# Antibody Fv design against a universal stress protein

Target, a universal stress protein from Candidatus Methanomethylicaceae: MKLDKENRIVVAVDLSPISELVMEEASMIAKSLNSDVQIISVISVPGLVVTESDVDRNESRGQEESYVALHKKLVDKYFSDSKLLVETKILYGDPVRKIAEYAEKTNSRMIVLGNRGMGRIQSFLLGSTSEGVIRNSKVSVLVVKK

Starting Fv, numbered sequentially along each chain: VH: QVQLVQSGAEVKKPGESVKVSCKASGYTSDDDENHWVRQAPGQGLEWMGWIHLEVGFTQYNEKFKGRVTITADKSTSTAYMELSSLRSEDTAVYYCARDDYNEYYWGQGTTVTVSS VL: DIQMTQSPSSLSASVGDRVTITCKASQNIYYSLAWYQQKPGKAPKLLISSARRLQSGVPSRFSGSGSGTDFTLTISSLQPEDFATYFCQQTLTHPWTFGQGTKVEIK

In silico complex, binder last:
């Protein structure tokens, strides 16, 4: 018996406007493949530094609430009428590492993400997250532009 | 392969505190959520709170806020739950559980008995 | 908080019966639901994650279905070792919330 990759795609989104485009492409692909969908977001924590200050915890709660709301909105908009298994997850840490690890540990067939995130990067460069995921993931990566 | 081993049973008097440990073995992960859930005799399961083992972020059930403190020692893969100002209604089995990328693992449970 | 309501609270059944337990969420949780089996003095055992994903080592007579707010655990042919308490858990948001449990007793 041979194990192939699961029929599952990982969709990484953040609070930036490109997340709508990312989800639009991801939903089309998932529906075409009849695949499971994992919508993930990463609350960034610089390096591996742990912080427990009240200010840092309050900021993280605000981000978590925003991502929960985003995930609900995206699932309702793009998957409300589908029978696909759609899950959401909020991760904490370095976005590059967490996205790549999530896809690998779940044996997913691909990662879908945008070419840029919340940062304002010149049009000639990929965002640091998408560039890092491409370099570090063993899982196929689809980058959504424009 | 992940095993969660909790500290042994405790007998306490009202007003005391208890600290339960939960050690993971056989696997290490930087992204584990460590949760605490209790079950009073004959009752359902009640979530107490969680800690992210890598970053130390915590959330507590409002019911227990002020009495529960969850901490972790990343170097030993051990989480701790301390419940203060114990009452007889705190008598329960206390479980640790991990959420490892939507796989849920549970410790064996620690019985805490609070009696005068 | 998302409230989870199970029914029935208990049932009596014979070996070989088809058993159905339901779980209702107070709001849409999509597929973020787990089912557990718990025997007296033991930790909960995960049977099903993501509403319908059967865990490794769990007999195929167990299945999960549903999405949104209404979920069902089915045991297609009850076995002697299946007499236990079953509960659901929503996994969408914190706090984790659990159904009150369904005790399955031998008839």
């Amino acid at each position: 018996m041979k194990l192939d990759k699961e029929n599952r795609i990982v969709v990484a989104v953040d609070l930036s406007p490109i997340s709508e485009l990312v989800m639009e492409e991801a939903s089309m692909i998932a529906k075409s493949l009849n695949s499971d969908v994992q919508i993930i977001s990463v609350i960034s924590v610089p390096g591996l530094v742990v912080t427990e200050s009240d200010v840092d915890r309050n900021e993280s709660r605000g981000q978590e609430e925003s991502y929960v709301a985003l995930h609900k909105k995206l699932v309702d908009k793009y998957f409300s009428d589908s029978k696909l298994l759609v899950e959401t997850k909020i991760l904490y840490g370095d976005p590059v590492r967490k996205i790549a690890e999530y896809a690998e540990k779940t044996n997913s067939r691909m990662i879908v993400l945008g070419n840029r995130g919340m940062g304002r990067i010149q049009s000639f460069l990929l965002g640091s997250t998408s560039e890092g995921v491409i370099r570090n993931s063993k899982v196929s990566v689809l980058v959504v532009k424009k | 392969q992940v095993q969660l081993v909790q500290s042994g049973a405790e007998v306490k008097k009202p007003g005391e505190s208890v600290k339960v440990s939960c050690k993971a073995s056989g696997y290490t992960s930087d992204d584990d959520e460590n949760h605490w859930v209790r079950q009073a005799p004959g009752q359902g399961l009640e979530w107490m709170g969680w800690i992210h083992l890598e970053v130390g972020f915590t959330q507590y059930n409002e019911k227990f806020k002020g009495r529960v403190t969850i901490t972790a020692d990343k170097s030993t893969s051990t989480a701790y739950m301390e419940l203060s100002s114990l009452r007889s209604e705190d008598t329960a089995v206390y479980y640790c559980a991990r959420d490892d990328y939507n796989e849920y693992y549970w410790g064996q449970g620690t019985t805490v008995t609070v009696s005068s | 908080d998302i409230q989870m309501t199970q029914s029935p609270s208990s049932l009596s059944a014979s070996v070989g019966d088809r058993v159905t337990i339901t779980c209702k969420a107070s709001q849409n949780i999509y597929y973020s639901l787990a089912w557990y089996q718990q025997k007296p003095g033991k930790a909960p055992k995960l049977l099903i994650s993501s509403a319908r994903r059967l865990q490794s080592g769990v007999p195929s007579r167990f299945s999960g279905s549903g999405s949104g707010t209404d979920f069902t655990l089915t045991i297609s042919s009850l076995q002697p070792e299946d007499f236990a308490t079953y509960f659901c858990q929503q996994t969408l948001t914190h706090p984790w919330t659990f159904g009150q449990g369904t005790k399955v007793e031998i008839k």

All structures and binding outcomes here were predicted by computation, not measured in an assay.

## 1. Heavy H52N/F57L/N102F

Heavy H52N/F57L/N102F was computed to be favorable and became the running best. In CDR-H3, Phe102 traded the asparagine's hydrogen bond to target Tyr102 for packing against target Gln38, Glu87 and Lys89. In CDR-H2, Leu57 stayed against target Tyr92 but left Ser60, while Asn52, like the histidine, only grazed Tyr92. The broader packing may have helped, though no change was tested alone.

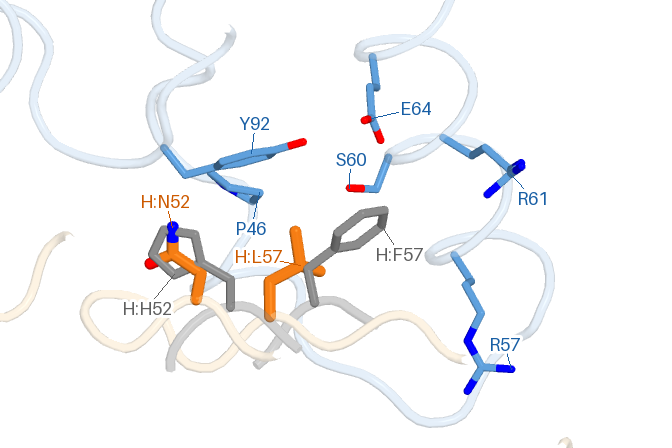
Heavy F57L and H52N near target Ser60 and Tyr92, with old side chains gray, new ones orange and target residues blue. In every panel, a dashed line is a polar contact in that particular model; the text goes by what most predictions agree on, which may be fewer bonds.

## 2. Heavy E33S/W50Y, light S50N

Heavy E33S/W50Y with light S50N was predicted to be severely damaging. The complex could not be modelled reliably, so the new contacts were unknown. Previously, heavy Glu33 had formed a salt bridge with target Lys89, heavy Trp50 had rested on target Tyr92, and light Ser50 had hydrogen-bonded to target Glu87. Disturbing these strand contacts together may have been too much.

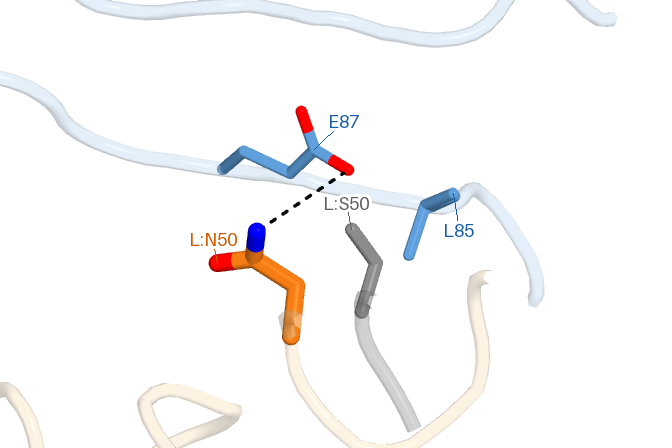
Light S50N beside target Leu85 and Glu87.

## 3. Light S50V/R52I

Light S50V/R52I, in CDR-L2, was computed to be unfavorable. Both new side chains packed against target Leu85, but Val50 lost the serine's hydrogen bond to target Glu87, and Ile52 lost the arginine's bond to the target Lys83 backbone. Hydrophobic contact was apparently a poor substitute for these polar interactions.

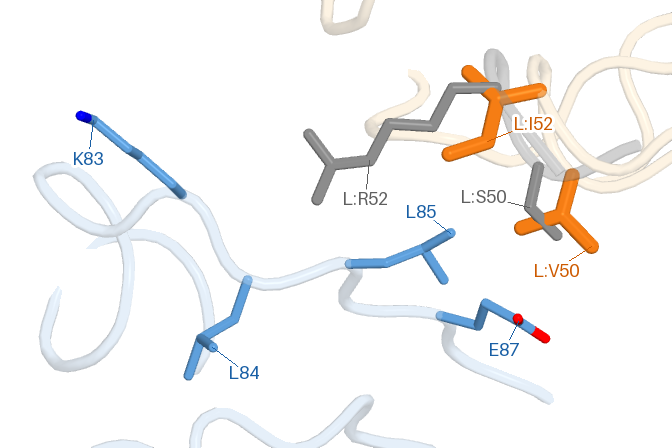
Light S50V and R52I with target Lys83, Leu85 and Glu87.

## 4. Heavy Y27H/E33N

Heavy Y27H/E33N was predicted to be tolerated, without displacing the running best. Tyr27 had only brushed target Lys105, and Glu33 had paired with target Lys89; neither replacement held a lasting contact. That salt bridge therefore seemed dispensable, perhaps because heavy Asp99 also paired with Lys89.

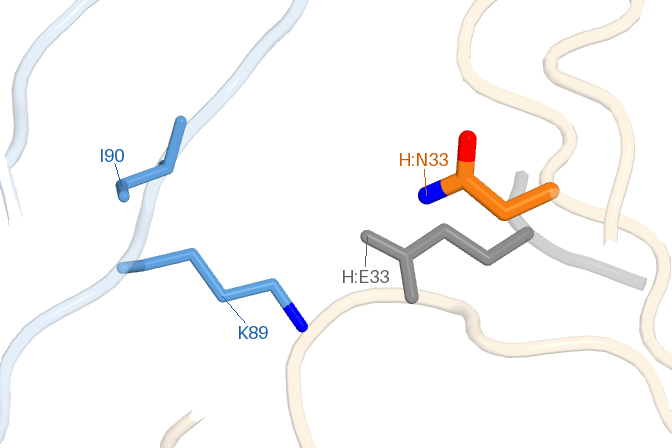
Heavy E33N near target Lys89 and Ile90.

## 5. Heavy Y101F/F102W

For heavy Y101F/F102W, the computed effect was neutral, and neither change was kept. Phe101 still lay against target Tyr102 and Lys105, though no longer Thr106, suggesting that the tyrosine hydroxyl mattered little. The larger Trp102 kept the phenylalanine's contacts and also reached target Tyr102, to no net benefit.

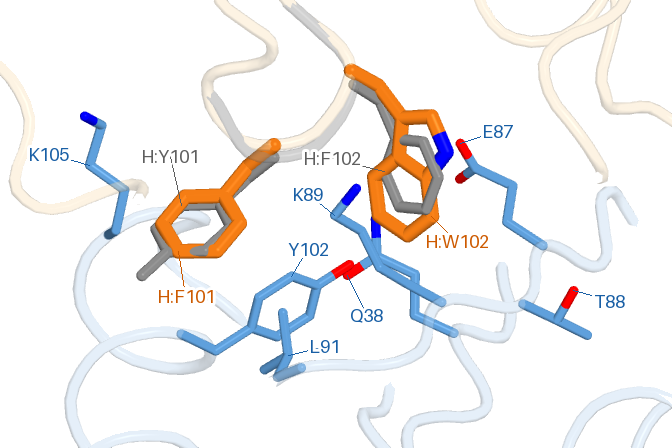
Heavy Y101F and F102W among target Glu87, Lys89, Tyr102 and Lys105.

## 6. Heavy D100Y/F102N, light L92I

Heavy D100Y/F102N with light L92I was predicted to be tolerated but was not adopted. Restoring heavy Asn102 replaced aromatic packing with hydrogen bonds to target Gln38 and Tyr102, so the ring did not appear essential. Heavy position 100 stayed at the fringe of target Lys105, and light Ile92 kept only a faint contact with target Thr88.

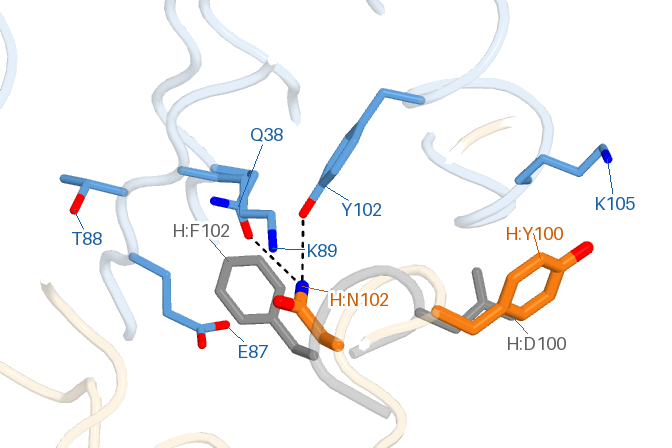
Heavy F102N and D100Y near target Gln38, Tyr102 and Lys105.

## 7. Heavy D99S, light N28G/L92I

Heavy D99S with light N28G/L92I was computed to be unfavorable. Short, uncharged Ser99 in CDR-H3 could not maintain the salt bridge to target Lys89, and light Gly28 gave up a marginal contact with target Asp76. Since L92I had been tolerated in candidate 6, the lost bridge was a plausible cause, although glycine might also have loosened CDR-L1.

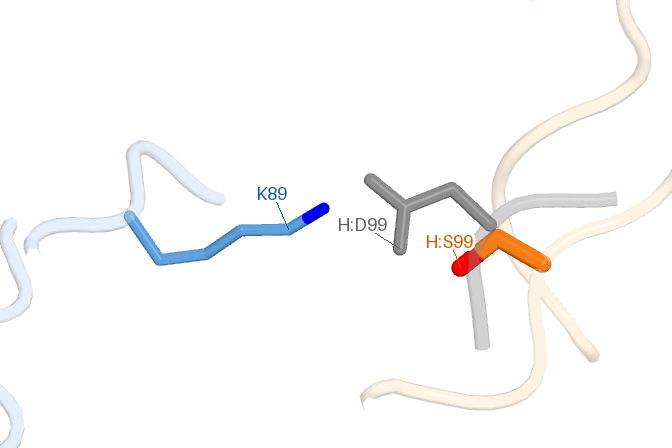
Heavy D99S facing target Lys89.

## 8. Heavy Y101H/F102Y, light T93Y

The prediction for heavy Y101H/F102Y with light T93Y was heavily damaging. CDR-H3 contacts rearranged: His101 left target Lys105 and Thr106 for Lys89 and Leu91, heavy Tyr102 moved to target Thr106, and heavy Glu33 lost its salt bridge. Light Tyr93 met target Val68 as threonine had, but with much more bulk. The contacts did not single out a cause.

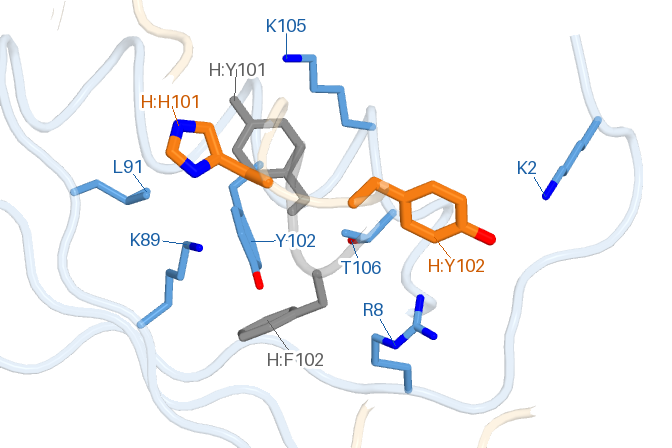
Heavy Y101H and F102Y with target Lys89, Leu91, Tyr102 and Thr106.

## 9. Heavy Q59R, light Y30L

Heavy Q59R with light Y30L was predicted to be advantageous and became the running best. In CDR-H2, Arg59 turned a hydrogen bond with target Glu64 into a salt bridge and bonded to target Ser60, despite lying against the like-charged Arg61. In CDR-L1, Leu30 kept the tyrosine's packing on target Lys72 and Val75, while light Asn28 took over the hydrogen bond to target Asp76. Either charge pairing or a better fit on this helix could explain the gain.

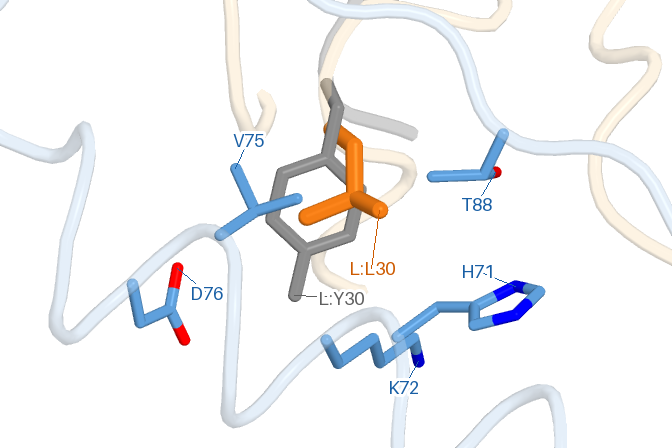
Light Y30L against target Lys72, Val75 and Asp76.

## 10. Light L30I/H94K/W96L

Light L30I/H94K/W96L was computed to be favorable, and all three changes were carried forward. In CDR-L3, His94 had made a backbone hydrogen bond to target Arg61, whereas Lys94 formed a salt bridge with target Glu64. Ile30 packed as leucine had, and position 96 made no stable target contact before or after. The added charge pair was the most visible explanation, though it was not isolated.

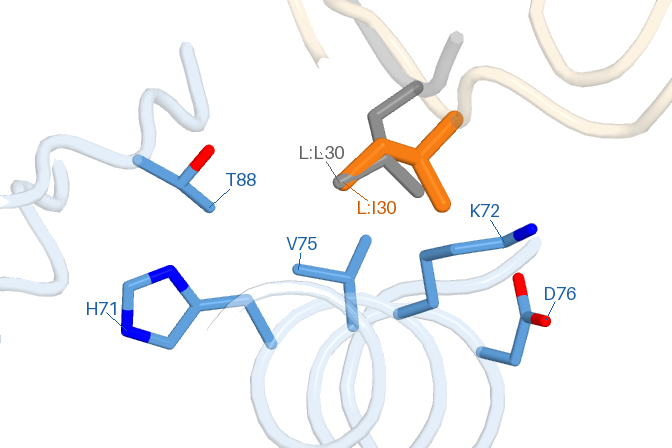
Light L30I beside target Lys72 and Val75.

## 11. Light I30F/S50Y

Light I30F/S50Y was computed to be strongly unfavorable. Phe30 still touched target Lys72 and Val75, but neighboring light Asn28 lost its bonds to target Lys72 and Asp76. Tyr50 exchanged the serine's hydrogen bond to target Glu87 for one to the Thr88 backbone. The rings may have crowded these sites and displaced useful polar contacts.

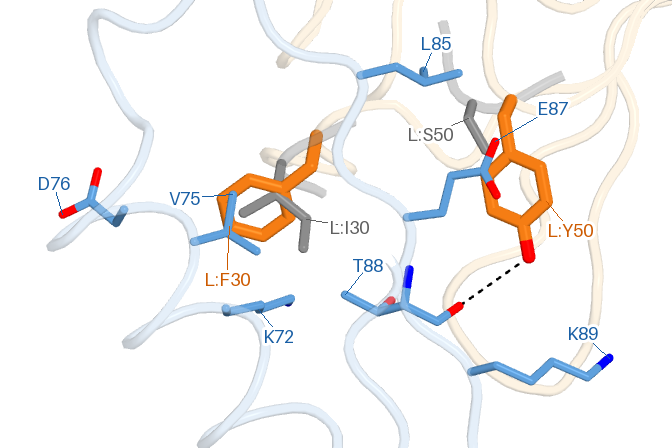
Light I30F and S50Y with target Lys72, Val75, Glu87 and Thr88.

## 12. Heavy D31S/F102V, light R53H

Heavy D31S/F102V with light R53H was predicted to be tolerated, and the running best stood. In CDR-H1, Ser31 removed a negative charge near target Glu101 and hydrogen-bonded to target Lys105. However, heavy Val102 lost the packing on target Thr106, and light His53 kept target Leu85 but not the salt bridge to Glu87. Gains and losses may have cancelled.

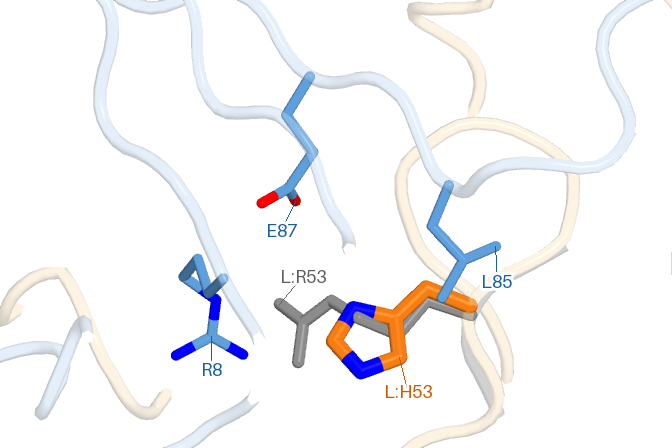
Light R53H near target Arg8, Leu85 and Glu87.

## 13. Heavy Y101F/F102Y, light S32M

No real difference was computed for heavy Y101F/F102Y with light S32M, which was not retained. Heavy Phe101 packed as the tyrosine had, heavy Tyr102 added a hydrogen bond to the target Lys105 backbone, and light Met32 reached across target Glu87 and Thr88. The extra contacts brought no predicted gain, but the result made F102Y an unlikely sole cause of the decline in candidate 8.

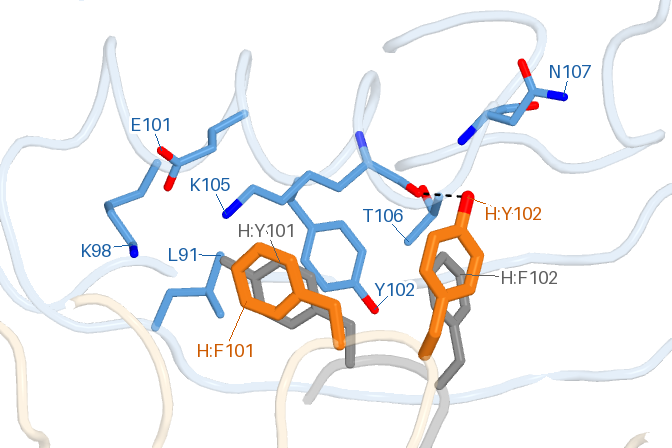
Heavy Y101F and F102Y by target Tyr102, Lys105 and Thr106.

## 14. Heavy D31E/Y101R/F102I

Heavy D31E/Y101R/F102I was predicted to be tolerated and left the running best unchanged. Glu31 remained near the like-charged target Glu101, and Ile102 packed on target Lys105 instead of Thr106. Arg101 still lay against target Tyr102 but brought positive charge close to target Lys98 and Lys105. A new backbone hydrogen bond from heavy Asp100 to target Lys105 may have offset that repulsion.

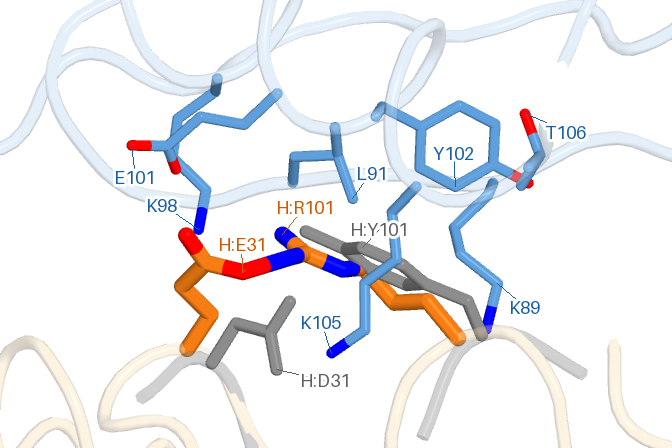
Heavy Y101R and D31E near target Lys98, Glu101, Tyr102 and Lys105.

## The final design and the target's preferences

Candidate 10 was the overall best, with a confidently modelled interface and a large predicted improvement over the start. It carried heavy H52N/F57L/Q59R/N102F and light Y30I/H94K/W96L.

Final sequence: VH: QVQLVQSGAEVKKPGESVKVSCKASGYTSDDDENHWVRQAPGQGLEWMGWINLEVGLTRYNEKFKGRVTITADKSTSTAYMELSSLRSEDTAVYYCARDDYFEYYWGQGTTVTVSS VL: DIQMTQSPSSLSASVGDRVTITCKASQNIIYSLAWYQQKPGKAPKLLISSARRLQSGVPSRFSGSGSGTDFTLTISSLQPEDFATYFCQQTLTKPLTFGQGTKVEIK

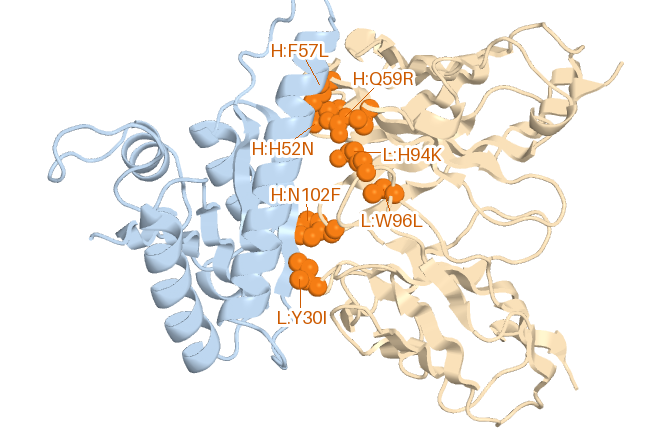
The final complex, with the target pale blue, the binder pale orange and side chains that differ from the start as orange spheres.

The predictions favored complementary charge: heavy Arg59 and light Lys94 at target Glu64, and an acidic heavy Asp99 at target Lys89. Heavy Glu54, never varied, paired with target Arg97 and Lys98. They also favored nonpolar packing, with heavy Trp50, Val55 and Leu57 around target Tyr92, and leucine or isoleucine at light 30 against target Lys72 and Val75, leaving light Asn28 to bond with target Asp76.

In CDR-L2, the predictions favored small, polar Ser50 at target Glu87 and Arg52 bonding to the target's loop backbone. Heavy 31, 101 and 102 were more permissive, though added contacts there did not reliably help. Replacing light Ser50 looked most worth avoiding, as every candidate that did so was computed to be unfavorable, always alongside other changes. Removing the charge at heavy 99 and placing large rings at light 30 or 93 were disfavored with the same caveat.